Side-chain requirements of a minibinder for an AraC family ligand-binding domain

The site on this AraC family ligand binding domain-containing protein from Levilactobacillus parabrevis posed a problem of shape. Its surface was largely aromatic and aliphatic, so a binder had to cover nonpolar groups without crowding them or burying unpaired charges. Every structure and outcome below was computed, and none was confirmed by experiment.

Target: MRYSFGITDYSLPLYIDSISNRWTQETINRRKGYPYVHWLQTVSGAGEILIGGQQLELGPGQGILIDKDVSHAYHSVSGEWITAYFTFGGELITEMLATLRFNQFIQMPDLQFKCTT

Starting binder: SFLKDAVANAVIVLASLSSDPAFHREAARLASEQIKDEEGMSDEEVDQLVEDIMKEIEKTLNQ

This is the structural model for those sequences.
């Protein structure tokens, strides 16, 4: 299921733009990136992420957080690839990432969520 | 509900990037307010969702 909030007040310090807990992931190519920080996590199957000149695989439970405006592409390597994803905006997320000296993306193979069905 | 569960998971992703409890709580509050009207929540129910999210953050990050 997928939900988009339709944000019209971009002065909010932090907001979620869209959420999905189970999405049949299509091939994505964002040459100029995406205007939100976003999290992409494999629920079932697997995907390949092309980012920063690297090829990374996301197997079940693995996720990647991608900074806004970072060029990337991803596609299934398993037939059907089911994902959860969230997109975030706001100055608070921008300030937090700057404090961490965040560089384009981070893959988090150990972060585990409790998925509800 | 789908929205409550998804918002909680989204906040946990953000919380995993910071050790600051004030940031965790602010993220949880802002996200919970985003779904208040769609979920038909009272102010007290929003506060309860924030506390539930804070508990889930603690469990996930202290495992």
């Amino acid at each position: 299921m997928r939900y988009s909030f339709g944000i019209t007040d971009y002065s909010l310090p932090l907001y979620i733009d869209s959420i999905s807990n189970r999405w049949t992931q299509e091939t994505i190519n964002r040459r100029k990136g995406y205007p939100y920080v976003h999290w992409l996590q494999t629920v079932s199957g697997a995907g390949e992420i092309l980012i920063g000149g690297q090829q990374l695989e996301l197997g079940p439970g693995q996720g990647i957080l991608i900074d806004k405006d970072v060029s990337h592409a991803y596609h299934s390597v398993s037939g059907e690839w089911i994902t959860a994803y969230f997109t975030f905006g706001g100055e608070l997320i921008t300030e937090m990432l700057a404090t961490l000296r965040f560089n384009q993306f981070i893959q988090m193979p150990d972060l585990q969520f409790k998925c509800t069905t | 509900s789908f929205l409550k569960d998804a918002v909680a998971n989204a906040v946990i992703v953000l919380a995993s990037l910071s050790s600051d409890p004030a940031f965790h709580r602010e993220a949880a509050r802002l996200a919970s307010e985003q779904i208040k009207d769609e979920e038909g929540m009272s102010d007290e129910e929003v506060d309860q969702l924030v506390e539930d999210i804070m508990k889930e953050i603690e469990k996930t990050l202290n495992q």

The 63-residue helical binder met the target mainly through helices 1 and 2. Each mutant was built on and compared with the incumbent, the best design up to that point. Mutations always refer to the binder.

1. F2L+A10N+S16T+L30A altered residues lying against target M1, R2, Y3 and N21 (F2), F86 and F88 (A10), M108 and L111 (S16, lightly), and P13 and L14 (L30). The mutant was predicted to match the incumbent. L2 kept only faint contacts, N10 met target I19 and F86, T16 leaned on L111, and A30 retained both partners. Gains and losses may have cancelled.

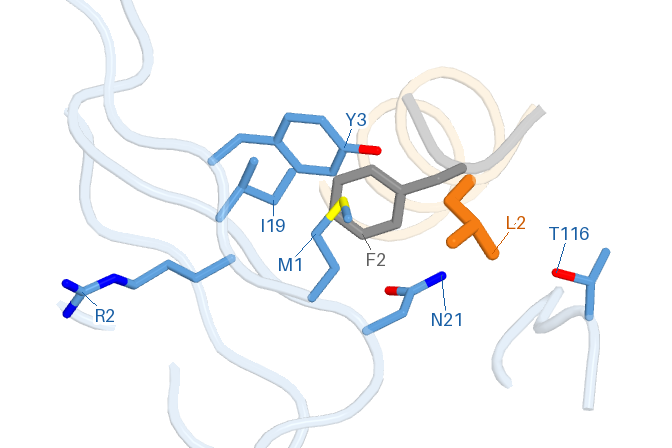
F2L near target M1, R2, Y3 and N21, with the old side chain gray, the new one orange and target residues blue. Dashes in these pictures mark polar contacts in a single prediction; the text goes by what most predictions agree on, which may be fewer bonds.

2. V7I enlarged a helix 1 residue that grazed target I16. In the model, it performed on par with the incumbent. The extra carbon made firmer contact with I16, apparently too little to matter.

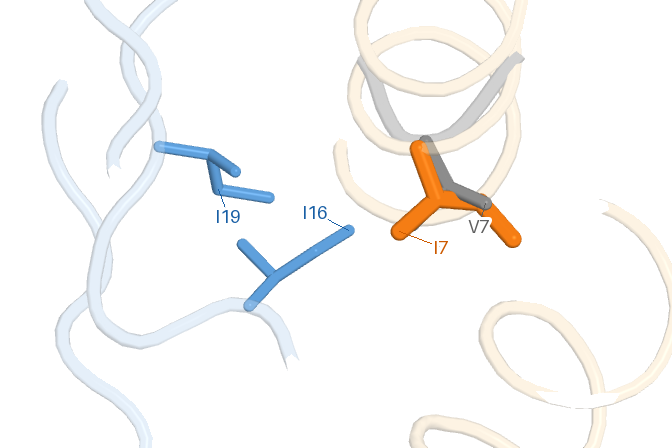
V7I beside target I16 and I19.

3. N9L+I12A+L17I+F23I changed contacts with target F86 and F113 (N9), F113 (I12), L65, M96 and M108 (L17), and L92 and M96 (F23). The set was expected to weaken the complex. I17 added target L100, but L9 lost F113 and I23 only brushed M96. Thinner nonpolar coverage was a possible cause, though no mutation was isolated.

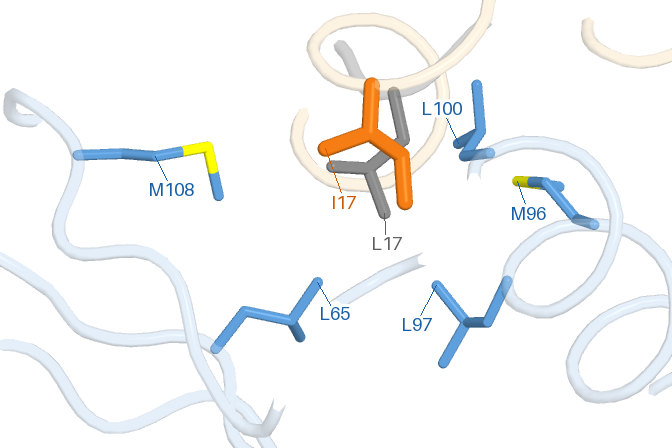
L17I among target L65, M96, L100 and M108.

4. A6G+F23Y+E26S+A31K replaced A6, on target I19; F23, on L92 and M96; and E26 and A31, which skimmed L92 and I16 respectively. The predicted binding outlook was strongly negative, and no reliable binding arrangement emerged. Glycine could have loosened helix 1, or the new hydroxyl at 23 and charge at 31 could have suited their nonpolar surroundings poorly.

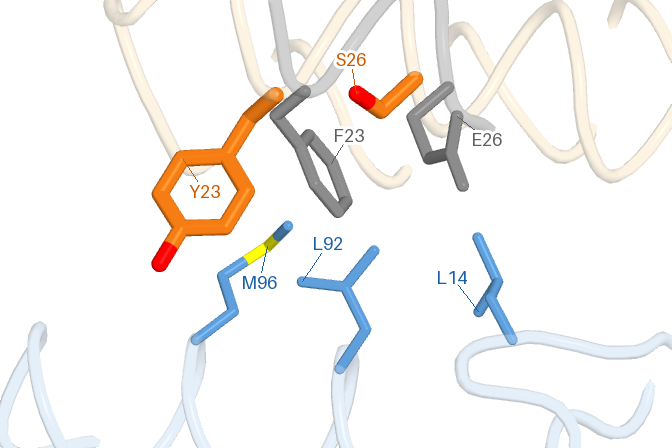
F23Y and E26S near target L14, L92 and M96.

5. L17I+E26Y+L30F+Q34R involved L17, on target L65, M96 and M108, and three helix 2 residues. E26 grazed target L92, L30 covered P13 and L14, and Q34 lay along F5, Y15 and I16, hydrogen-bonding to the I16 backbone. The computed effect on binding was negative. The new rings both reached target L14, R34 bonded to the G6 backbone instead, and I17 kept only L65. Bulkier residues may have shifted the binder.

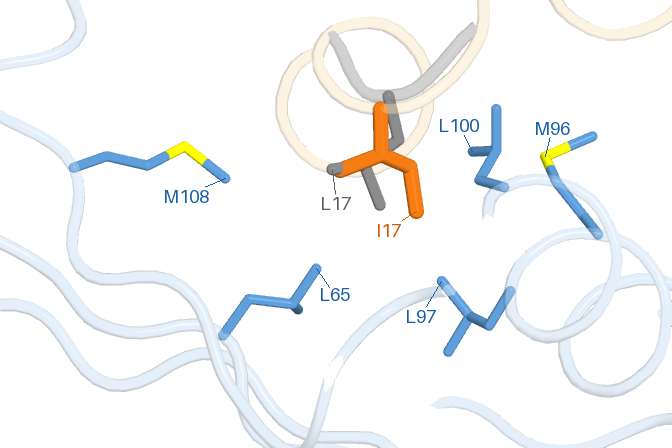
L17I with target L65, M96, L97 and M108.

6. L17I alone moved the branch point of the helix 1 side chain facing target L65, M96 and M108. This mutant was predicted to outperform the incumbent and replaced it. I17 kept those partners, while binder S18 gained target M96 and binder E26 settled against L92. A subtle reseating seemed likely. The losses in mutants 3 and 5 therefore probably involved the accompanying mutations.

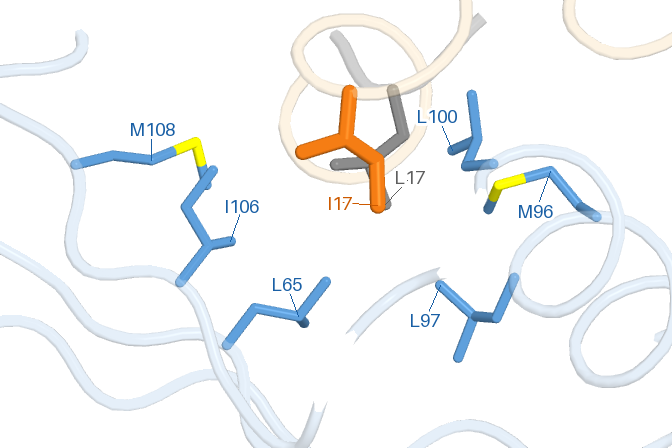
L17I amid target L65, M96, L100 and M108.

7. N9R replaced an asparagine that touched target F86 and F113 and, in the new incumbent, hydrogen-bonded to the K114 backbone. Predicted performance was level with the incumbent. Arginine lost the bond but kept both rings, against which its long aliphatic stem may have compensated.

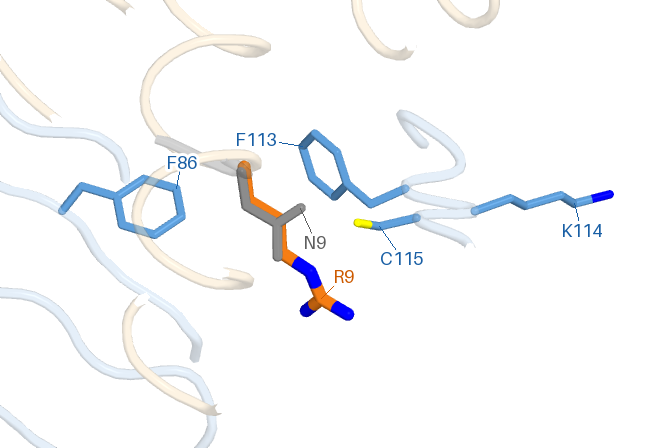
N9R near target F86, F113 and K114.

8. A10K+I17E put charges where A10 met target F86 and F88 and I17 met L65, M96 and M108. The pair was expected to weaken the complex severely, and the binder could not be placed with confidence. Stripping water from charged groups in these nonpolar patches was the likely cost, although either mutation might have dominated.

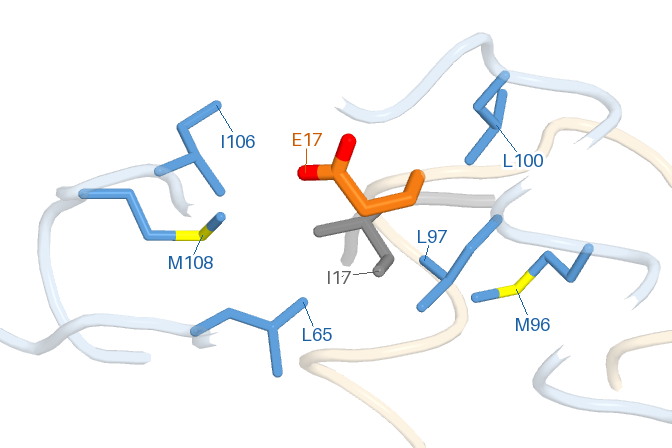
I17E with target L65, M96, L100 and M108.

9. N9R+A10L changed neighbors that shared target F86, with N9 also contacting F113 and the K114 backbone, and A10 contacting F88. The modelled outlook was positive, and this mutant became the incumbent. R9 kept both rings, and L10 added target I16 to F86 and F88. Because N9R alone had been neutral, the gain probably came from leucine filling space that alanine left empty.

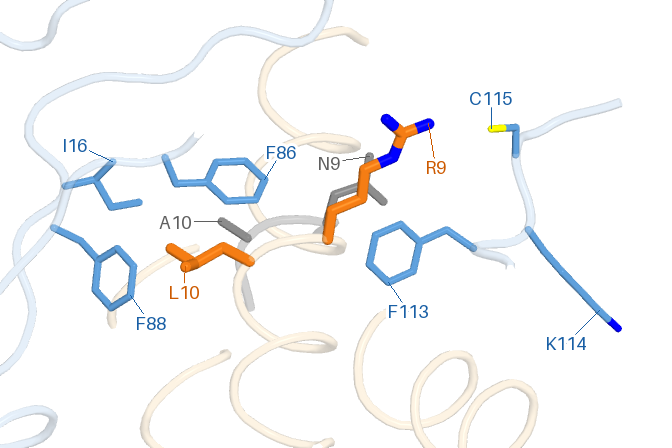
N9R and A10L against target I16, F86, F88 and F113.

10. I12V+Q34L shortened the residue on target F113 and removed the amide that lay by F5, Y15 and I16 and bonded to the I16 backbone. The predicted effect was strongly negative, with no dependable placement of the binder. Leucine cannot make that hydrogen bond, which may have held helix 2 in register, but I12V could also have contributed.

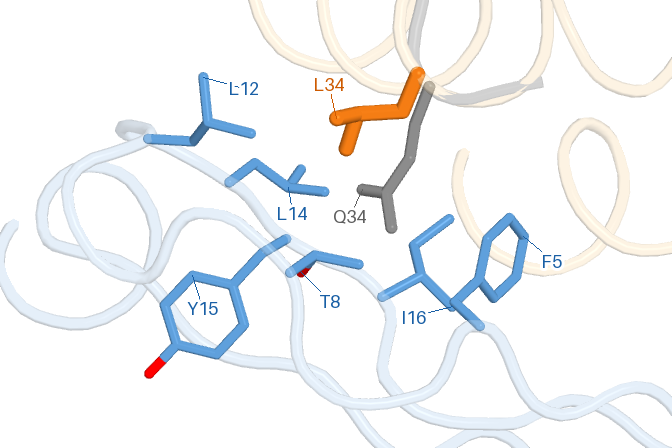
Q34L, laid onto the earlier design's pose, near target F5, Y15 and I16.

11. E38A removed a helix 2 glutamate that rested against target Y3 and now hydrogen-bonded to it. The mutant matched the incumbent in predicted binding. Alanine scarcely reached Y3, suggesting that this bond offered little advantage over hydration.

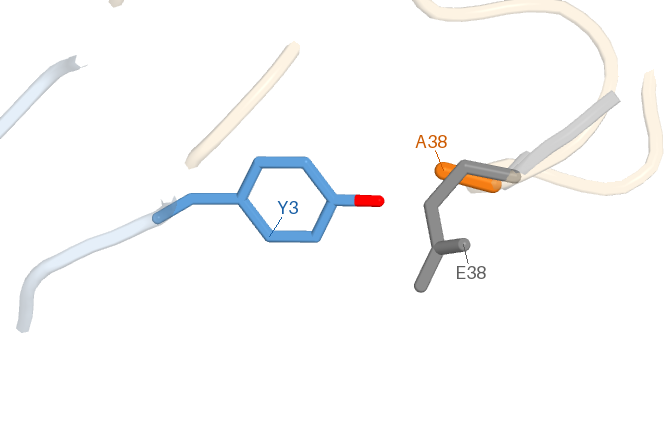
E38A beside target Y3.

12. F2Y+A31K altered F2, then touching target M1, R2, I19, S20 and N21, and A31, which lightly met I16. The mutant performed far worse than the incumbent in the prediction. The binder adopted another pose, with Y2 making no consistent contact and K31 just reaching target G6. A31K had also appeared in mutant 4, making lysine near target I16 a suspect, though it was never tested alone.

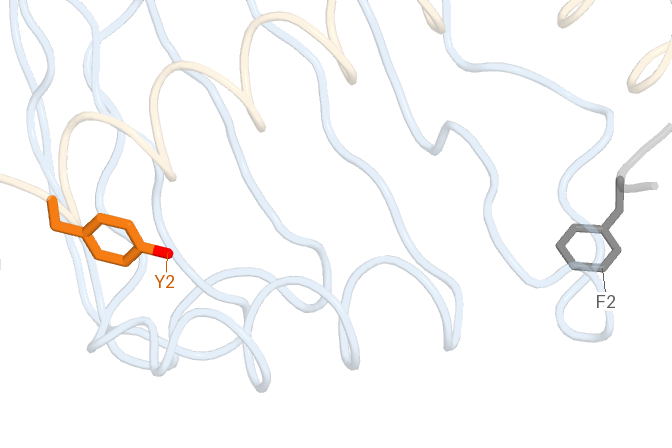
F2Y, with the old binder laid onto the new pose and no target residue close enough to be drawn.

13. L3Y+A6N+E26S+E38R changed L3 and E38, both on target Y3, together with A6 on I19 and E26 on L92. The combination was expected to weaken the complex greatly and yielded no trustworthy model of it. Larger residues at 3 and 6 may have crowded the start of helix 1, but the four effects were inseparable.

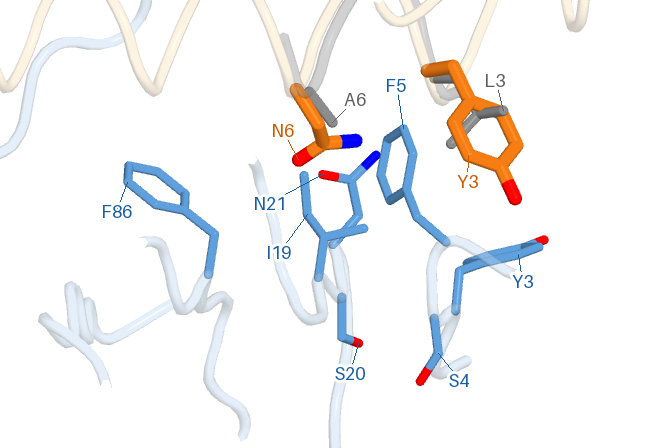
A6N and L3Y near target Y3, F5, I19 and F86.

14. V13Y enlarged a mid-helix valine seated against target W39 and F113. The computed outlook was negative. Tyrosine kept W39 and reached L65 and M108 but lost F113, while binder I17 lost target M108. The ring probably intruded on space that its neighbor had used.

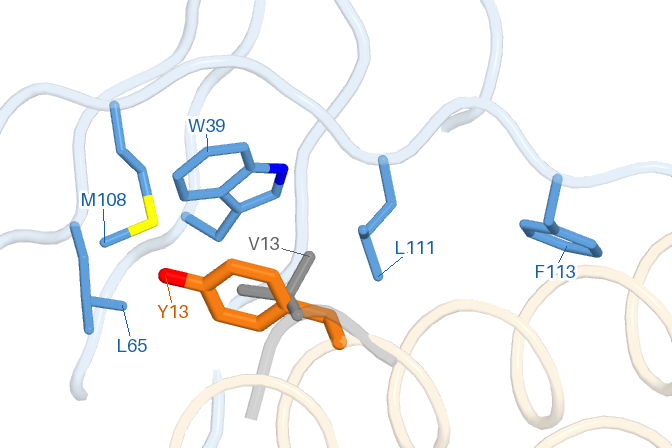
V13Y among target W39, L65, M108 and F113.

15. I17F introduced a ring where isoleucine then contacted target M96, L100 and M108. The predicted effect on binding was neutral. F17 added target L65 and I106, but binder L10 lost target F88 and binder S18 lost M96. The pocket apparently accepted more bulk at some cost elsewhere.

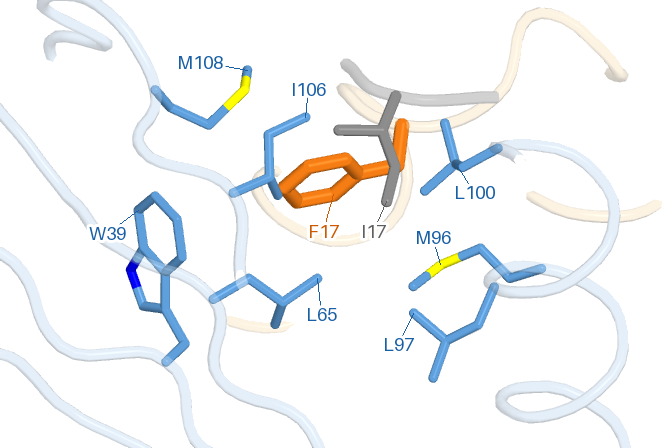
I17F among target L65, M96, L100, I106 and M108.

16. D5T+S16A changed D5, by then without a lasting target contact, and S16, which lay on target L111. The mutant was predicted to bind about as well as the incumbent. T5 grazed target F113, and A16 grazed M108 and L111. Neither original polar group appeared essential.

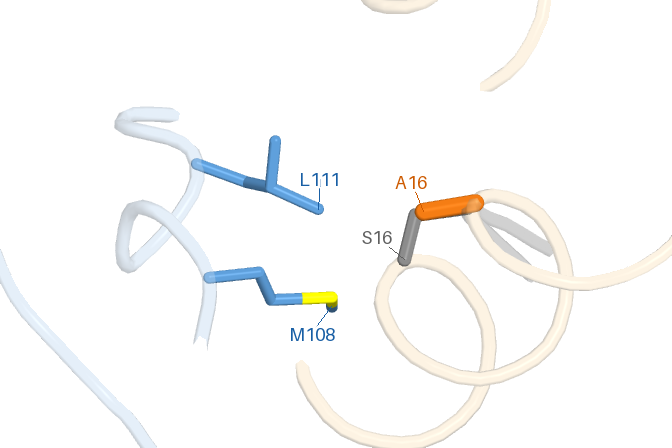
S16A beside target M108 and L111.

17. F23M replaced the helix 2 ring covering target L92, I93 and M96. The modelled mutant performed worse than the incumbent. Methionine kept L92 and M96 but exchanged I93 for E95, and binder I17 lost target M96. A flexible chain probably filled this patch less well than a flat ring, consistent with the poor contact of I23 in mutant 3.

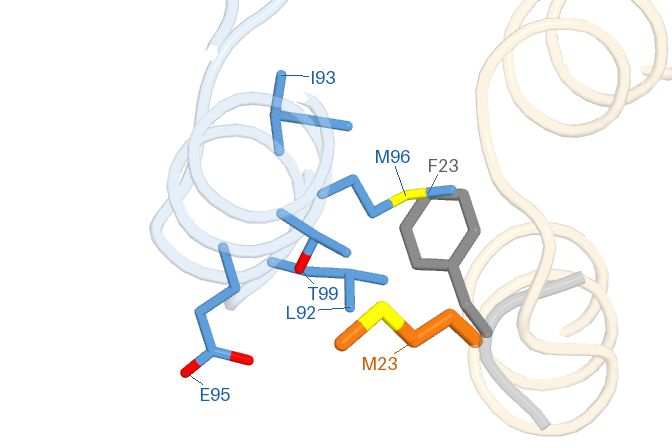
F23M near target L92, I93, E95 and M96.

18. V11G+A22E+I57V+T60F changed three residues without persistent target contacts, plus T60 in helix 3, which skimmed target L111. The set was expected to strengthen the complex and was carried forward. F60 still only skimmed L111, and the other three stayed off the interface. Binder R9 gained a hydrogen bond to target Q41, and target M108 passed from binder I17 to S16. The mutated residues' own contacts did not explain the gain.

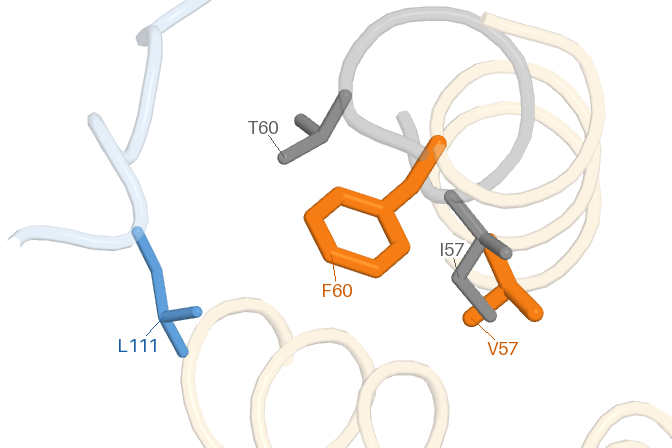
T60F and I57V with target L111.

19. L3I+R9P altered L3, on target Y3, and R9, which bonded to Q41 and lay against F86 and F113. The predicted outlook was strongly negative. I3 retained target Y3, whereas P9 kept only F113. Proline lacks a backbone NH and probably distorted helix 1, although it was not tested separately.

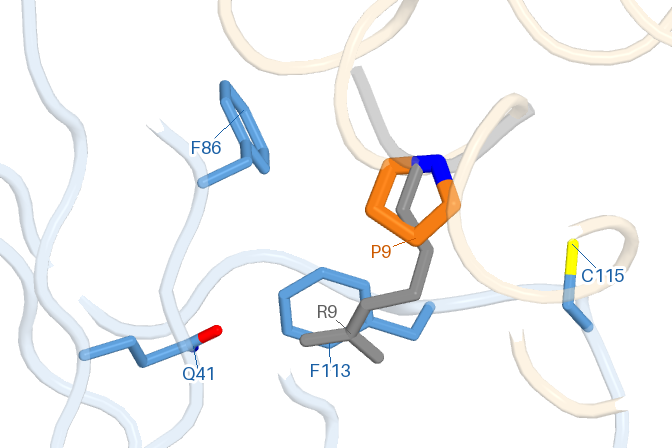
R9P near target Q41, F86 and F113.

Mutant 18 was the best design overall and was predicted to bind far better than the starting binder, with a confidently modelled interface. It carried N9R+A10L+V11G+L17I+A22E+I57V+T60F.

Final binder: SFLKDAVARLGIVLASISSDPEFHREAARLASEQIKDEEGMSDEEVDQLVEDIMKEVEKFLNQ

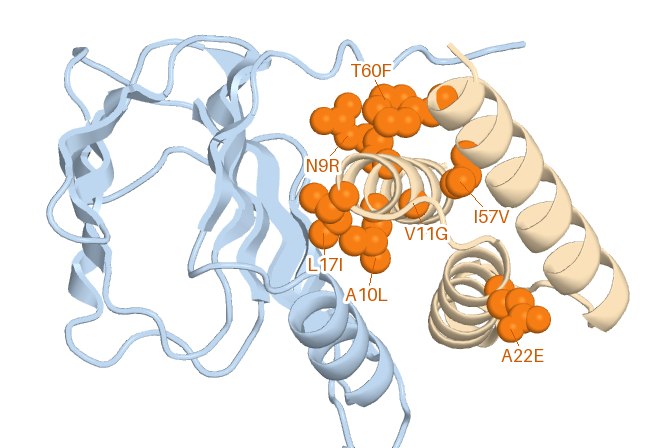
The final complex, with the target pale blue, the binder pale orange and side chains that differ from the start as orange spheres.

The predictions favored a closely fitted nonpolar face on helix 1: leucine at 10 against target I16, F86 and F88, compact valine at 13 against W39 and F113, and isoleucine at 17, or equally phenylalanine, against M96 and L100. On helix 2 they favored phenylalanine at 23 over target L92, I93 and M96 and, less certainly, glutamine at 34 bonded to the I16 backbone. Binder F2, L3, A6, I12, L14 and L30 supplied further nonpolar contacts, while positions 5, 7, 16 and 38 tolerated the changes tried, and position 9 accepted asparagine or arginine. The predictions disfavored tyrosine at 13 and methionine at 23. Evidence from combined mutations also argued against charges at 10, 17 and 31, replacing alanine at 6, and proline within helix 1.